# Designing a minibinder against dihydropteridine reductase

The target is an insect dihydropteridine reductase, an enzyme that regenerates the cofactor tetrahydrobiopterin. Its site combines a glycine-rich loop, neighbouring loops and parts of several helices.

Target sequence: MSAGRVVIYGGKGALGSACVDHFKANNYWVGSIDLTENEKADVSIVVPRDASWVEQEETVVSKVGESLAGEKLDAVICVAGGWAGGNAKKDLAKNADLMWKQSVLTSAISAAVAAQHLKAGGLLALTGAKPALEGTPGMIGYGMAKAAVHQLTRSLGAEKSGLPAGSLAVSILPVTLDTPMNRKWMPDADFGTWTPLTEVAGLFLKWTQDQERPKTGSLLQLITTNGITQLIAAE

Starting binder, a helical protein of 82 residues: LVEFLRELFENAEDEEEYEAVLDQLMEMMQELAQEIKESNDPEAKEELDELMDIFEEVGPHIDNMDGFFFGAYIFFKDVLNR

Predicted complex (target, then binder):
């Protein structure tokens, strides 16, 4: 039988795909939530792109529940997000609206899934960004959305957040991840400062297994130096 | 050359076409970054800065690549600030 059940919101991106692979390699049942089918997952929930965000939430929560057949999730992991560059002169309202939908609303839906289907003591992991702890003048809409994910994580870690008893709500705050695409186009970069995808997936697995858990509500910066990744809680 | 990529971006109509724009954009940005590292050429910096504007606009059109866009943005901004 499986070691447990997890869902990955954003299972088709580079980090999401690494998470799907890692959890499956460790005998987990893995559900994927994304815009397209994920054949590597045990269940693939395709988000209805044309639906309102309220309808998307209802569909995702319902389809996760149907897929679980009365069982509970050990973890809900949201690595979905978007990126837009630009300062105040460059379509800020449009970019902010899109970034909110792609990072904040996806995280909110992940929290709704956790409220309904996460086991007591389970993991809800969200994805912020280290640079959004400060101003991001060249990617303002992106920074606004990631800062909102940070605030959401703090809220979900507080008492009476609506999550099951004993839940861990946490965000990782990466800088640059080590991906094949990044290596292809930036071959002269210092890869020793890029966080490996398998390091991140491994953190999620440890926390799912109740090992080395941070304090709930934590925002954990992923700082990689000379190939070694450290977790540093943001204040 | 920048004008060619700007026109290509403005004519793109679906994600696949935006991905093709991104591929050409990255080839040119990578070459300019190398020139800047070798010679610190101010004309190459100006061209890279202009291509960065297009790069910033392409991001919203391609799903599931936010980590790449973020990482590339940081890398090429560091090149510009040499």
């Amino acid at each position: 039988m499986s070691a447990g059940r997890v869902v990955i919101y954003g299972g088709k991106g580079a980090l999401g795909s690494a998470c799907v692979d890692h959890f499956k390699a460790n005998n987990y049942w893995v559900g994927s939530i994304d815009l397209t089918e994920n054949e590597k997952a045990d269940v693939s929930i395709v988000v209805p792109r044309d639906a309102s965000w309220v309808e998307q939430e209802e569909t995702v929560v319902s389809k996760v529940g149907e897929s679980l057949a009365g069982e509970k999730l050990d973890a809900v992991i949201c690595v979905a997000g978007g990126w837009a560059g630009g300062n105040a002169k460059k379509d800020l309202a449009k970019n902010a609206d899109l970034m909110w939908k792609q990072s904040v609303l996806t995280s909110a839906i992940s929290a709704a899934v956790a409220a309904q289907h996460l086991k007591a003591g389970g993991l809800l992991a969200l994805t912020g960004a280290k640079p959004a702890l400060e101003g991001t003048p060249g990617m303002i809409g992106y920074g606004m959305a990631k800062a909102a994910v940070h605030q959401l994580t703090r809220s979900l870690g507080a008492e009476k957040s609506g999550l099951p008893a004993g839940s861990l709500a946490v965000s990782i705050l990466p800088v640059t991840l080590d991906t094949p695409m990044n290596r292809k186009w930036m071959p002269d970069a210092d890869f020793g400062t890029w966080t490996p995808l398998t390091e991140v997936a491994g953190l999620f697995l440890k926390w799912t297994q109740d090992q080395e858990r941070p304090k709930t509500g934590s925002l954990l910066q992923l700082i990689t130096t000379n190939g070694i990744t450290q977790l540093i809680a943001a204040e | 050359l920048v004008e060619f990529l700007r026109e290509l971006f403005e004519n793109a109509e679906d994600e696949e076409e935006y991905e093709a724009v991104l591929d050409q954009l990255m080839e040119m940005m990578q070459e300019l970054a190398q020139e800047i590292k070798e010679s610190n050429d101010p004309e190459a910096k100006e061209e890279l800065d202009e291509l960065m504007d297009i790069f910033e606009e392409v991001g919203p059109h391609i799903d599931n690549m936010d980590g790449f866009f973020f990482g590339a943005y940081i890398f090429f901004k560091d090149v510009l600030n040499r």

All structures and outcomes here are computed, with binding effects inferred from models of the complex rather than measured. Each trial mutates the parent, the best design so far. Mutated positions always belong to the binder, and the partners they touch belong to the target.

## D23E + G67N + F70Y

Asp23 in helix 2 grazes target Trp185. In helix 4, Gly67 grazes Asn182, while Phe70 lies against Trp83, Pro131, Met139, Tyr142 and Val175. What does enlarging all three do?

The predicted effect is neutral, and the parent stays. Glu23 pairs with target Lys184, and Asn67 hydrogen-bonds to Asn182 and the Val175 and Leu177 backbone. Tyr70 loses Trp83 and Tyr142, so gains and losses may cancel.

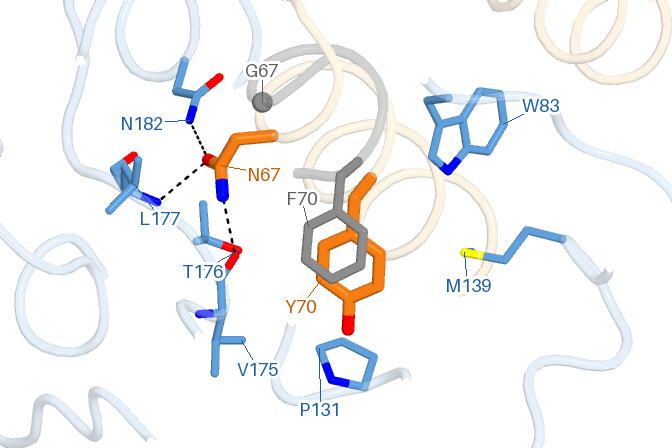
F70Y and G67N near target Trp83, Met139, Val175 and Asn182, with old side chains gray, new ones orange and target residues blue. In every panel, a dashed line is a polar contact in that particular model; only those that persist from model to model count as bonds in the text.

## P60L + D66S + Y73T

Pro60 in helix 3 touches target Ala84 and Leu98. In helix 4, Asp66 meets Gly81, Gly82 and Trp83, and Tyr73 meets Trp83, Gly138 and Met139. How do these replacements fare?

They rank far worse and are dropped. Ser66 bonds to the Gly81 backbone, but Leu60 loses Leu98, Thr73 loses Gly138, and salt bridges to target Lys90 disappear. Removing the acid at 66 may contribute, though no mutation is isolated.

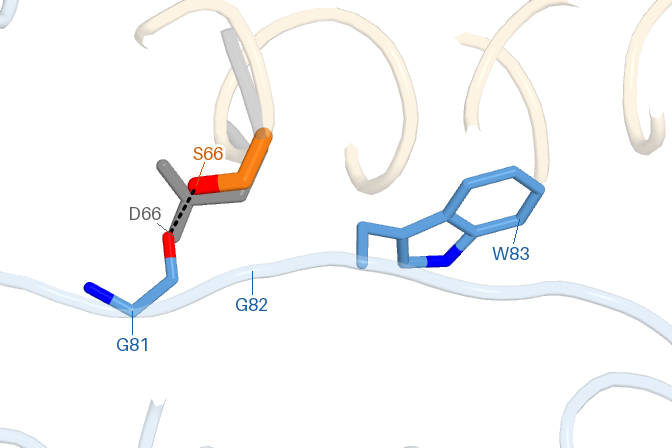
D66S beside target Gly81, Gly82 and Trp83.

## Q30V + G67N + G71S

Gln30 in helix 2 hydrogen-bonds to the target's Trp185 backbone. Gly67 barely reaches Asn182, and Gly71 in helix 4 only brushes Thr176 and Met186. What follows from changing them together?

The design ranks better and becomes the parent. Val30 rests on Trp185, Asn67 bonds to Val175, Leu177 and Asn182, and Ser71 bonds to Thr176. Small polar side chains plausibly fill space the glycines left empty, though the three mutations share the credit.

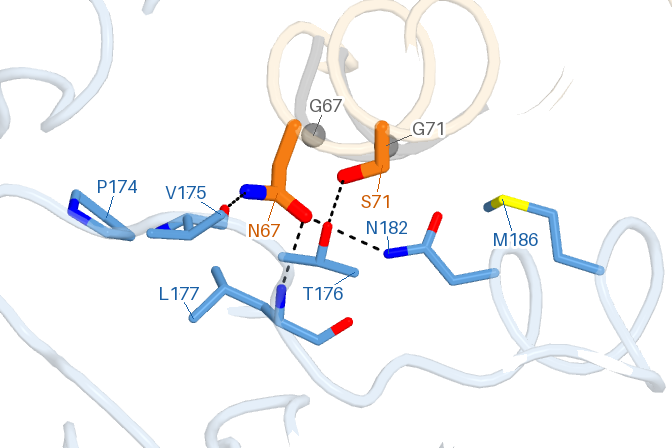
G67N and G71S near target Val175, Thr176, Leu177 and Asn182.

## K37Q + D66E + F70Y

Lys37 in helix 2 has no steady partner. Asp66, beside target Gly81 to Trp83, now pairs with Lys146, and Phe70 touches Pro131, Met139, Tyr142 and Val175. Do these substitutions matter?

The variant scores level with the parent, which stays. Gln37 grazes Asp188. Glu66 keeps the salt bridge and bonds to Tyr142, while Tyr70 loses that ring, suggesting an even exchange.

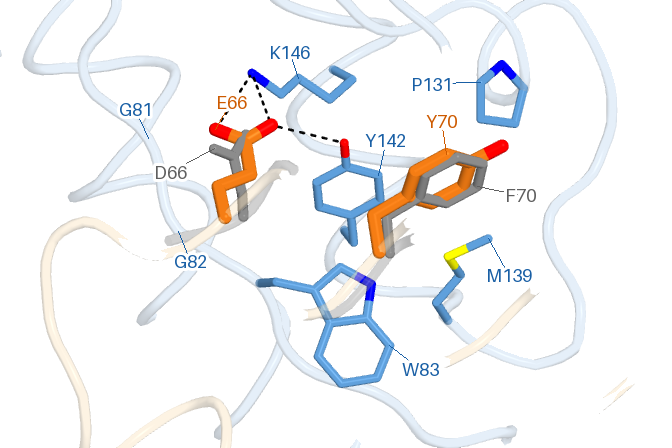
D66E and F70Y near target Trp83, Met139, Tyr142 and Lys146.

## E56V + P60F + N67Y

Glu56 in helix 3 touches target Gly85 and pairs with Lys90, Pro60 rests on Ala84, and Asn67 bonds to Val175, Leu177 and Asn182. How do more hydrophobic residues compare?

The predicted effect is strongly negative, so none is kept. Val56 adds Trp83, Phe60 adds Asn95 and Leu98, and Tyr67 reaches Leu15 and the Val79 backbone. The extra packing apparently cannot offset the lost polar contacts, and tyrosine may be too bulky at 67.

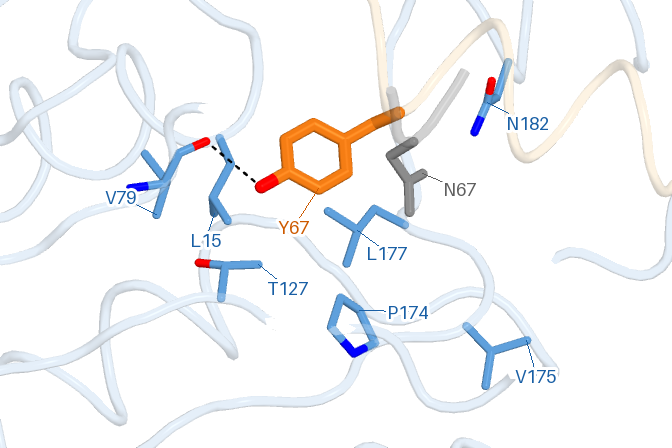
N67Y among target Leu15, Val79, Leu177 and Asn182.

## N64G + D66E + F75Y + F76Y

Loop residue Asn64 bonds to target Asp34 and Gly81, and Asp66 pairs with Lys146. In helix 4, Phe75 lies on Met186 and Ala189, and Phe76 grazes Trp185. What is the combined effect?

It is predicted to be beneficial, giving a new parent. Glu66 adds a hydrogen bond to Tyr142, Tyr75 keeps both partners, and Tyr76's hydroxyl can now bond to the Trp185 backbone. Gly64 gives up its bonds and merely brushes Gly13. Since D66E was earlier part of a neutral set, the new hydroxyl or a more flexible loop may matter.

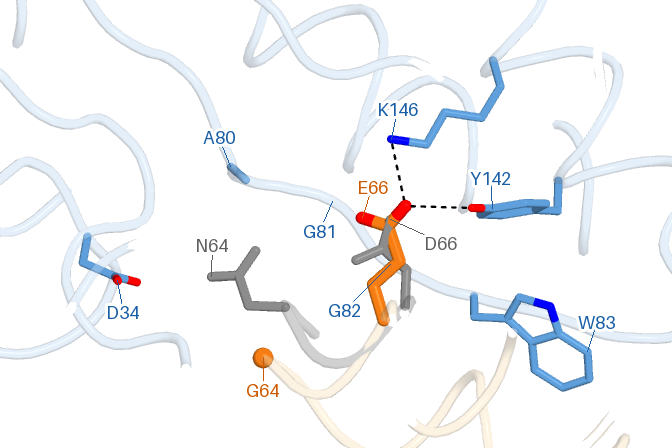
D66E and N64G near target Asp34, Gly81, Tyr142 and Lys146.

## V30Q + K37R + E66D + N67G

Val30 touches target Trp185 and Pro187, and Lys37 grazes Asp188. Glu66 bonds to Tyr142 and Lys146, and Asn67 to Val175, Leu177 and Asn182. What happens when three revert and Lys37 becomes arginine?

The design scores below the parent and is discarded. Arg37 pairs with Asp188 and Gln30 bonds to the Lys184 backbone but loses Pro187. Asp66 keeps Lys146 without Tyr142, and Gly67 has no steady contact. Emptying position 67 is a plausible cost.

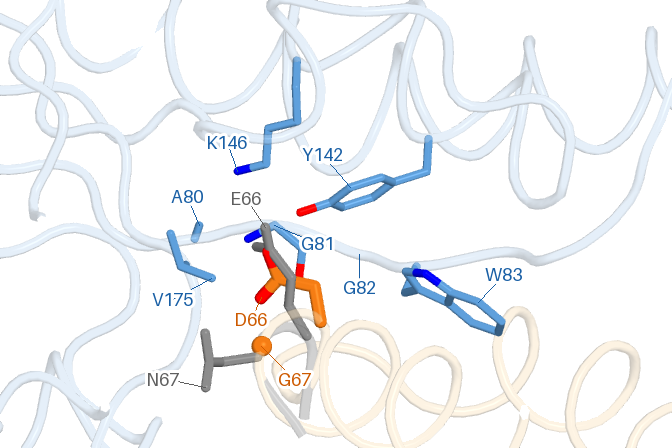
E66D and N67G near target Gly81, Tyr142, Lys146 and Val175.

## D63S + F69N + A72L

Loop residue Asp63 touches target Leu35, pairs with Arg49 and bonds to Gln102. In helix 4, Phe69 lies on Trp83 and Ala72 on Met186. How does this set perform?

It ranks worse and is set aside. Ser63 only grazes Arg49, Asn69 meets Trp83 without an aromatic ring, and Leu72 hardly reaches Trp185 or Met186. The lost salt bridge and poorer packing could both contribute.

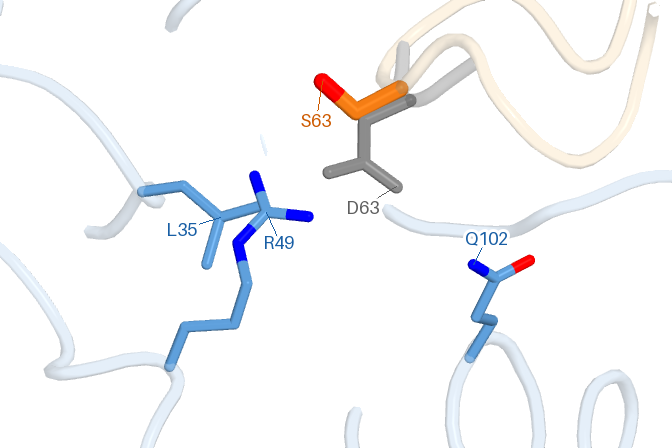
D63S near target Leu35, Arg49 and Gln102.

## E27K + M65Y + R82Q

Glu27 in helix 2 touches target Trp185, loop residue Met65 touches Met181, and terminal Arg82 has no steady partner. Does swapping them shift the ranking?

The mutations are predicted to be neutral and are not kept. Lys27 and Tyr65 retain the same partners, and Gln82 remains free. Position 27 probably packs through its carbon chain, whichever charge it carries.

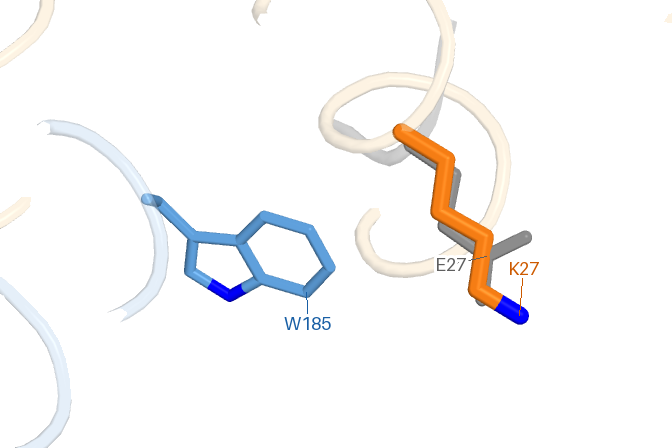
E27K beside target Trp185.

## Q34K + E57K + E66D + F70Y

Gln34 in helix 2 grazes target Asp188, and Glu57 in helix 3 pairs with Lys90. Glu66 bonds to Tyr142 and Lys146, while Phe70 sits in the Met139 patch. Where does this combination rank?

It ranks alongside the parent, which stays. Neither lysine finds a steady partner, but binder Asp53 pairs with Lys90, perhaps compensating. Asp66 retains Lys146 and Tyr70 keeps its neighbours. The bond from 66 to Tyr142 seems dispensable.

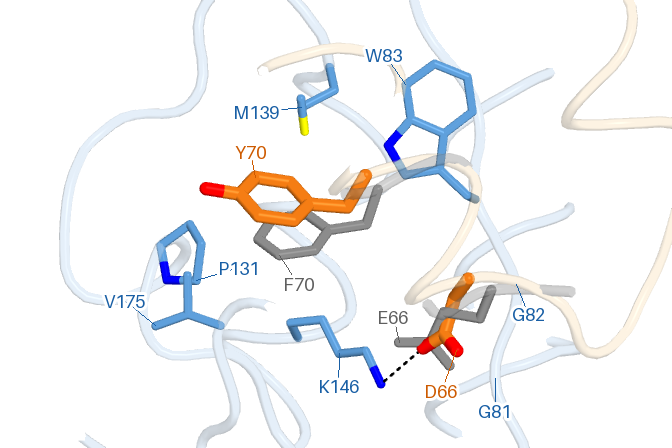
E66D and F70Y near target Gly81, Met139, Lys146 and Val175.

## Q34R + M65Y + D78K

Gln34 brushes target Asp188, Met65 rests on Met181, and Asp78 in helix 4 has no steady contact. What do two basic residues and a ring do here?

The predicted effect is negligible, leaving the parent in place. Arg34 forms a salt bridge with Asp188, Tyr65 stays on Met181, and Lys78 finds no partner. A charge pair at the rim may add little because water competes for it.

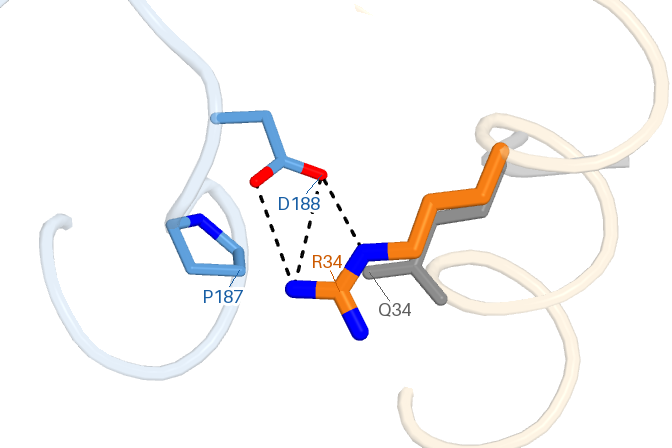
Q34R beside target Pro187 and Asp188.

## E27K + M65Y + F70Y

Glu27 touches target Trp185, Met65 touches Met181, and Phe70 touches Pro131, Met139, Tyr142 and Val175. How do these familiar mutations behave together?

They score about the same as the parent and are not adopted. Lys27 and Tyr65 hold their partners, and Tyr70 loses only Tyr142. Largely preserved packing probably explains the tie.

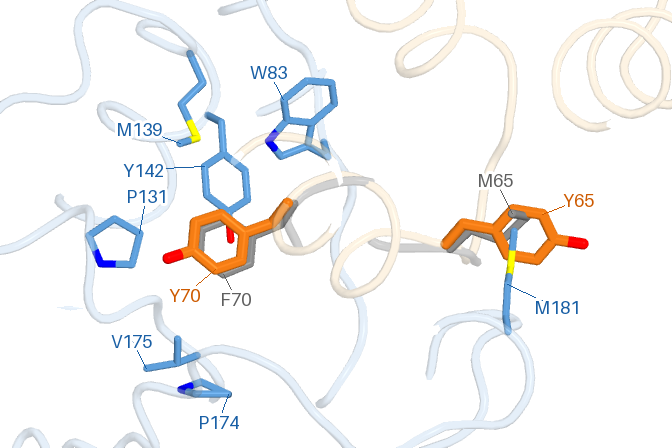
F70Y and M65Y near target Pro131, Met139, Val175 and Met181.

## V30I + E57I + E66Y + Y76L

Val30 lies on target Trp185 and Pro187, and Glu57 pairs with Lys90. Glu66 bonds to Tyr142 and Lys146, and Tyr76 to the Trp185 backbone. What results from a less polar surface?

The set is predicted to be strongly deleterious and is rejected. Ile30 and Ile57 make only glancing contacts, Tyr66 just grazes Thr127, and Leu76 has no steady partner. Leaving Lys146 without an acid is a likely cost among several.

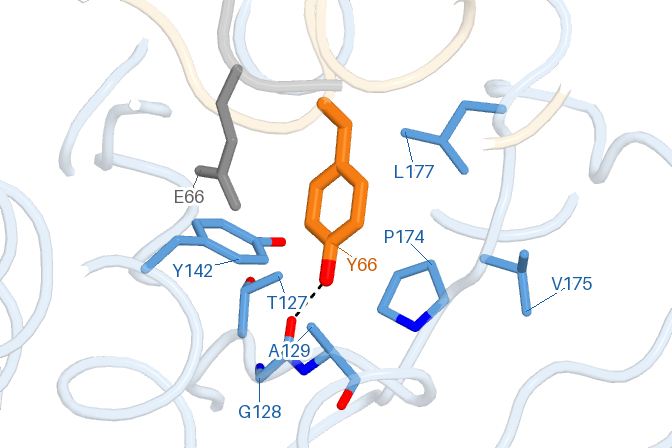
E66Y near target Thr127, Tyr142 and Val175.

## E56D + P60S + Y73K

Glu56 touches target Gly85, Pro60 touches Ala84, and Tyr73 touches Trp83 and Gly138. How much do these side chains matter?

The ranking hardly moves, and the parent stays. Asp56 makes a backbone hydrogen bond with Gly85, while Ser60 only skims Trp83, Ala84 and Leu98. Lys73 spans Trp83, Gly138 and Met139, so its long chain may stand in for the ring.

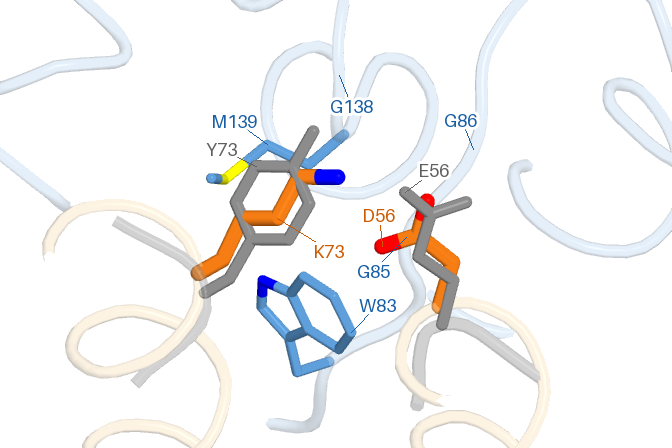
E56D and Y73K near target Trp83, Gly85, Gly138 and Met139.

## M65Y + N67V + F70I

Met65 touches target Met181, Asn67 bonds to Val175, Leu177 and Asn182, and Phe70 occupies the Met139 patch. What happens with a ring at 65 and branched residues at 67 and 70?

The result is predicted to be neutral, so the parent remains. Tyr65 keeps Met181, Val67 rests on Leu177, and Ile70 meets Trp83, Met139 and Tyr142. Binder Ser71 switches its bond from Thr176 to Asn182. A modest size may thus matter more at 67 than hydrogen bonding.

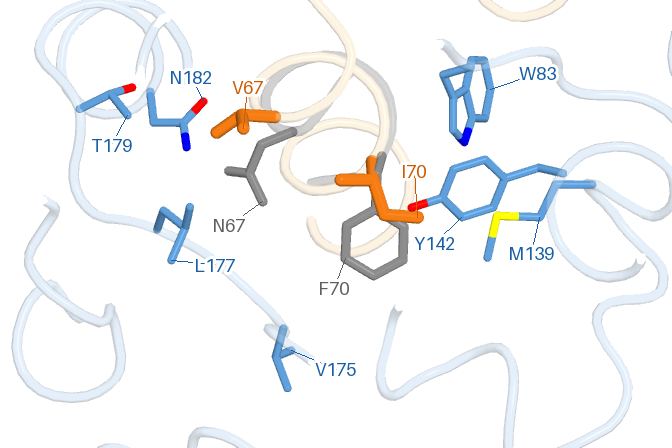
F70I and N67V near target Trp83, Met139, Tyr142 and Leu177.

## M26I + F55I + E66Q + F70Y

Met26 in helix 2 lies on target Trp185, and Phe55 in helix 3 on Trp83. Glu66 bonds to Tyr142 and Lys146, with Phe70 also against Tyr142. How does this variant compare?

It scores below the parent and is dropped. Ile26 adds Lys184, Ile55 leaves Trp83 for Trp185, and Tyr70 loses Tyr142. Gln66 bonds to Lys146 and the Val79 and Ala80 backbone but cannot form a salt bridge. The missing charge or the lost ring at 55 may be responsible.

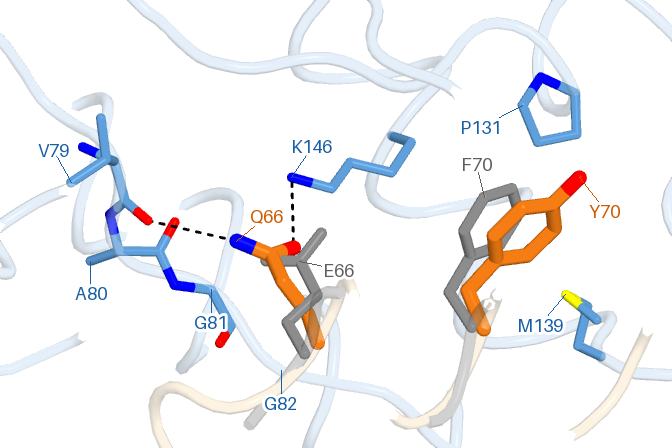
E66Q and F70Y near target Val79, Ala80, Met139 and Lys146.

## M26R + Q34N + F70V

Met26 touches target Trp185, Gln34 grazes Asp188, and Phe70 meets Pro131, Met139, Tyr142 and Val175. What is the effect of replacing them?

The design ranks about the same and is not adopted. Arg26 lies along Lys184 and Trp185, Asn34 still grazes Asp188, and Val70 meets Trp83, Met139 and Tyr142. This patch apparently accepts nonpolar side chains of varied size.

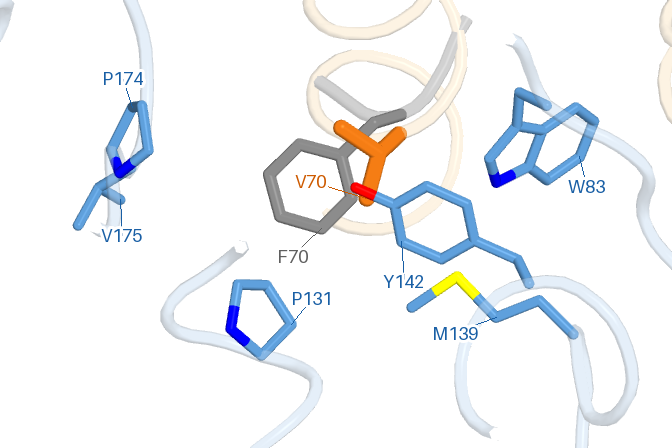
F70V among target Trp83, Pro131, Met139 and Tyr142.

## What this target wants from a binder

The best design carries Q30V + N64G + D66E + G67N + G71S + F75Y + F76Y. It ranks better than the start, and its interface is predicted with confidence.

Final sequence: LVEFLRELFENAEDEEEYEAVLDQLMEMMVELAQEIKESNDPEAKEELDELMDIFEEVGPHIDGMENFFFSAYIYYKDVLNR

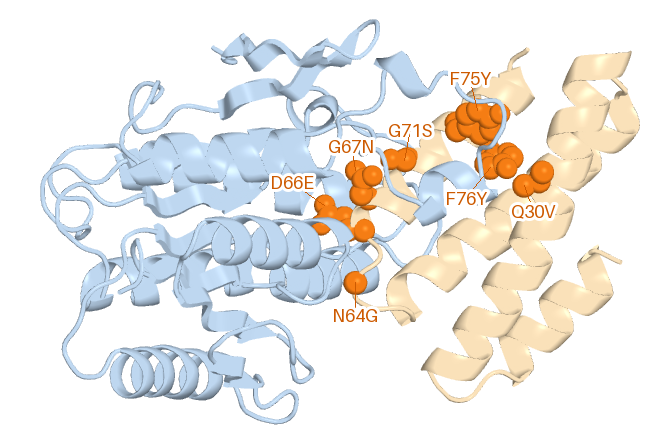
The whole final complex, with the target pale blue, the binder pale orange and side chains differing from the start as orange spheres.

Binder helix 4 carries most of the interface. The predictions favor aspartate or glutamate at 66, facing target Lys146, since every set removing that acid ranks worse. They favor a modest side chain at 67, asparagine or valine, and serine at 71 near target Thr176. Position 70 accepts phenylalanine, tyrosine, isoleucine or valine.

Around this core, the favored design keeps binder Phe55 and Phe69 on target Trp83, and binder Asp63 against target Arg49. Binder Val30, Phe68, Ala72, Tyr75 and Tyr76 cover the target's Met181 to Ala189 stretch.

The models argue against tyrosine at 66 or 67, returning 67 to glycine, and trading several polar contacts for hydrophobic bulk. Extra salt bridges at the rim bring no evident predicted gain. Because every trial combines mutations, these preferences remain inferences about individual positions.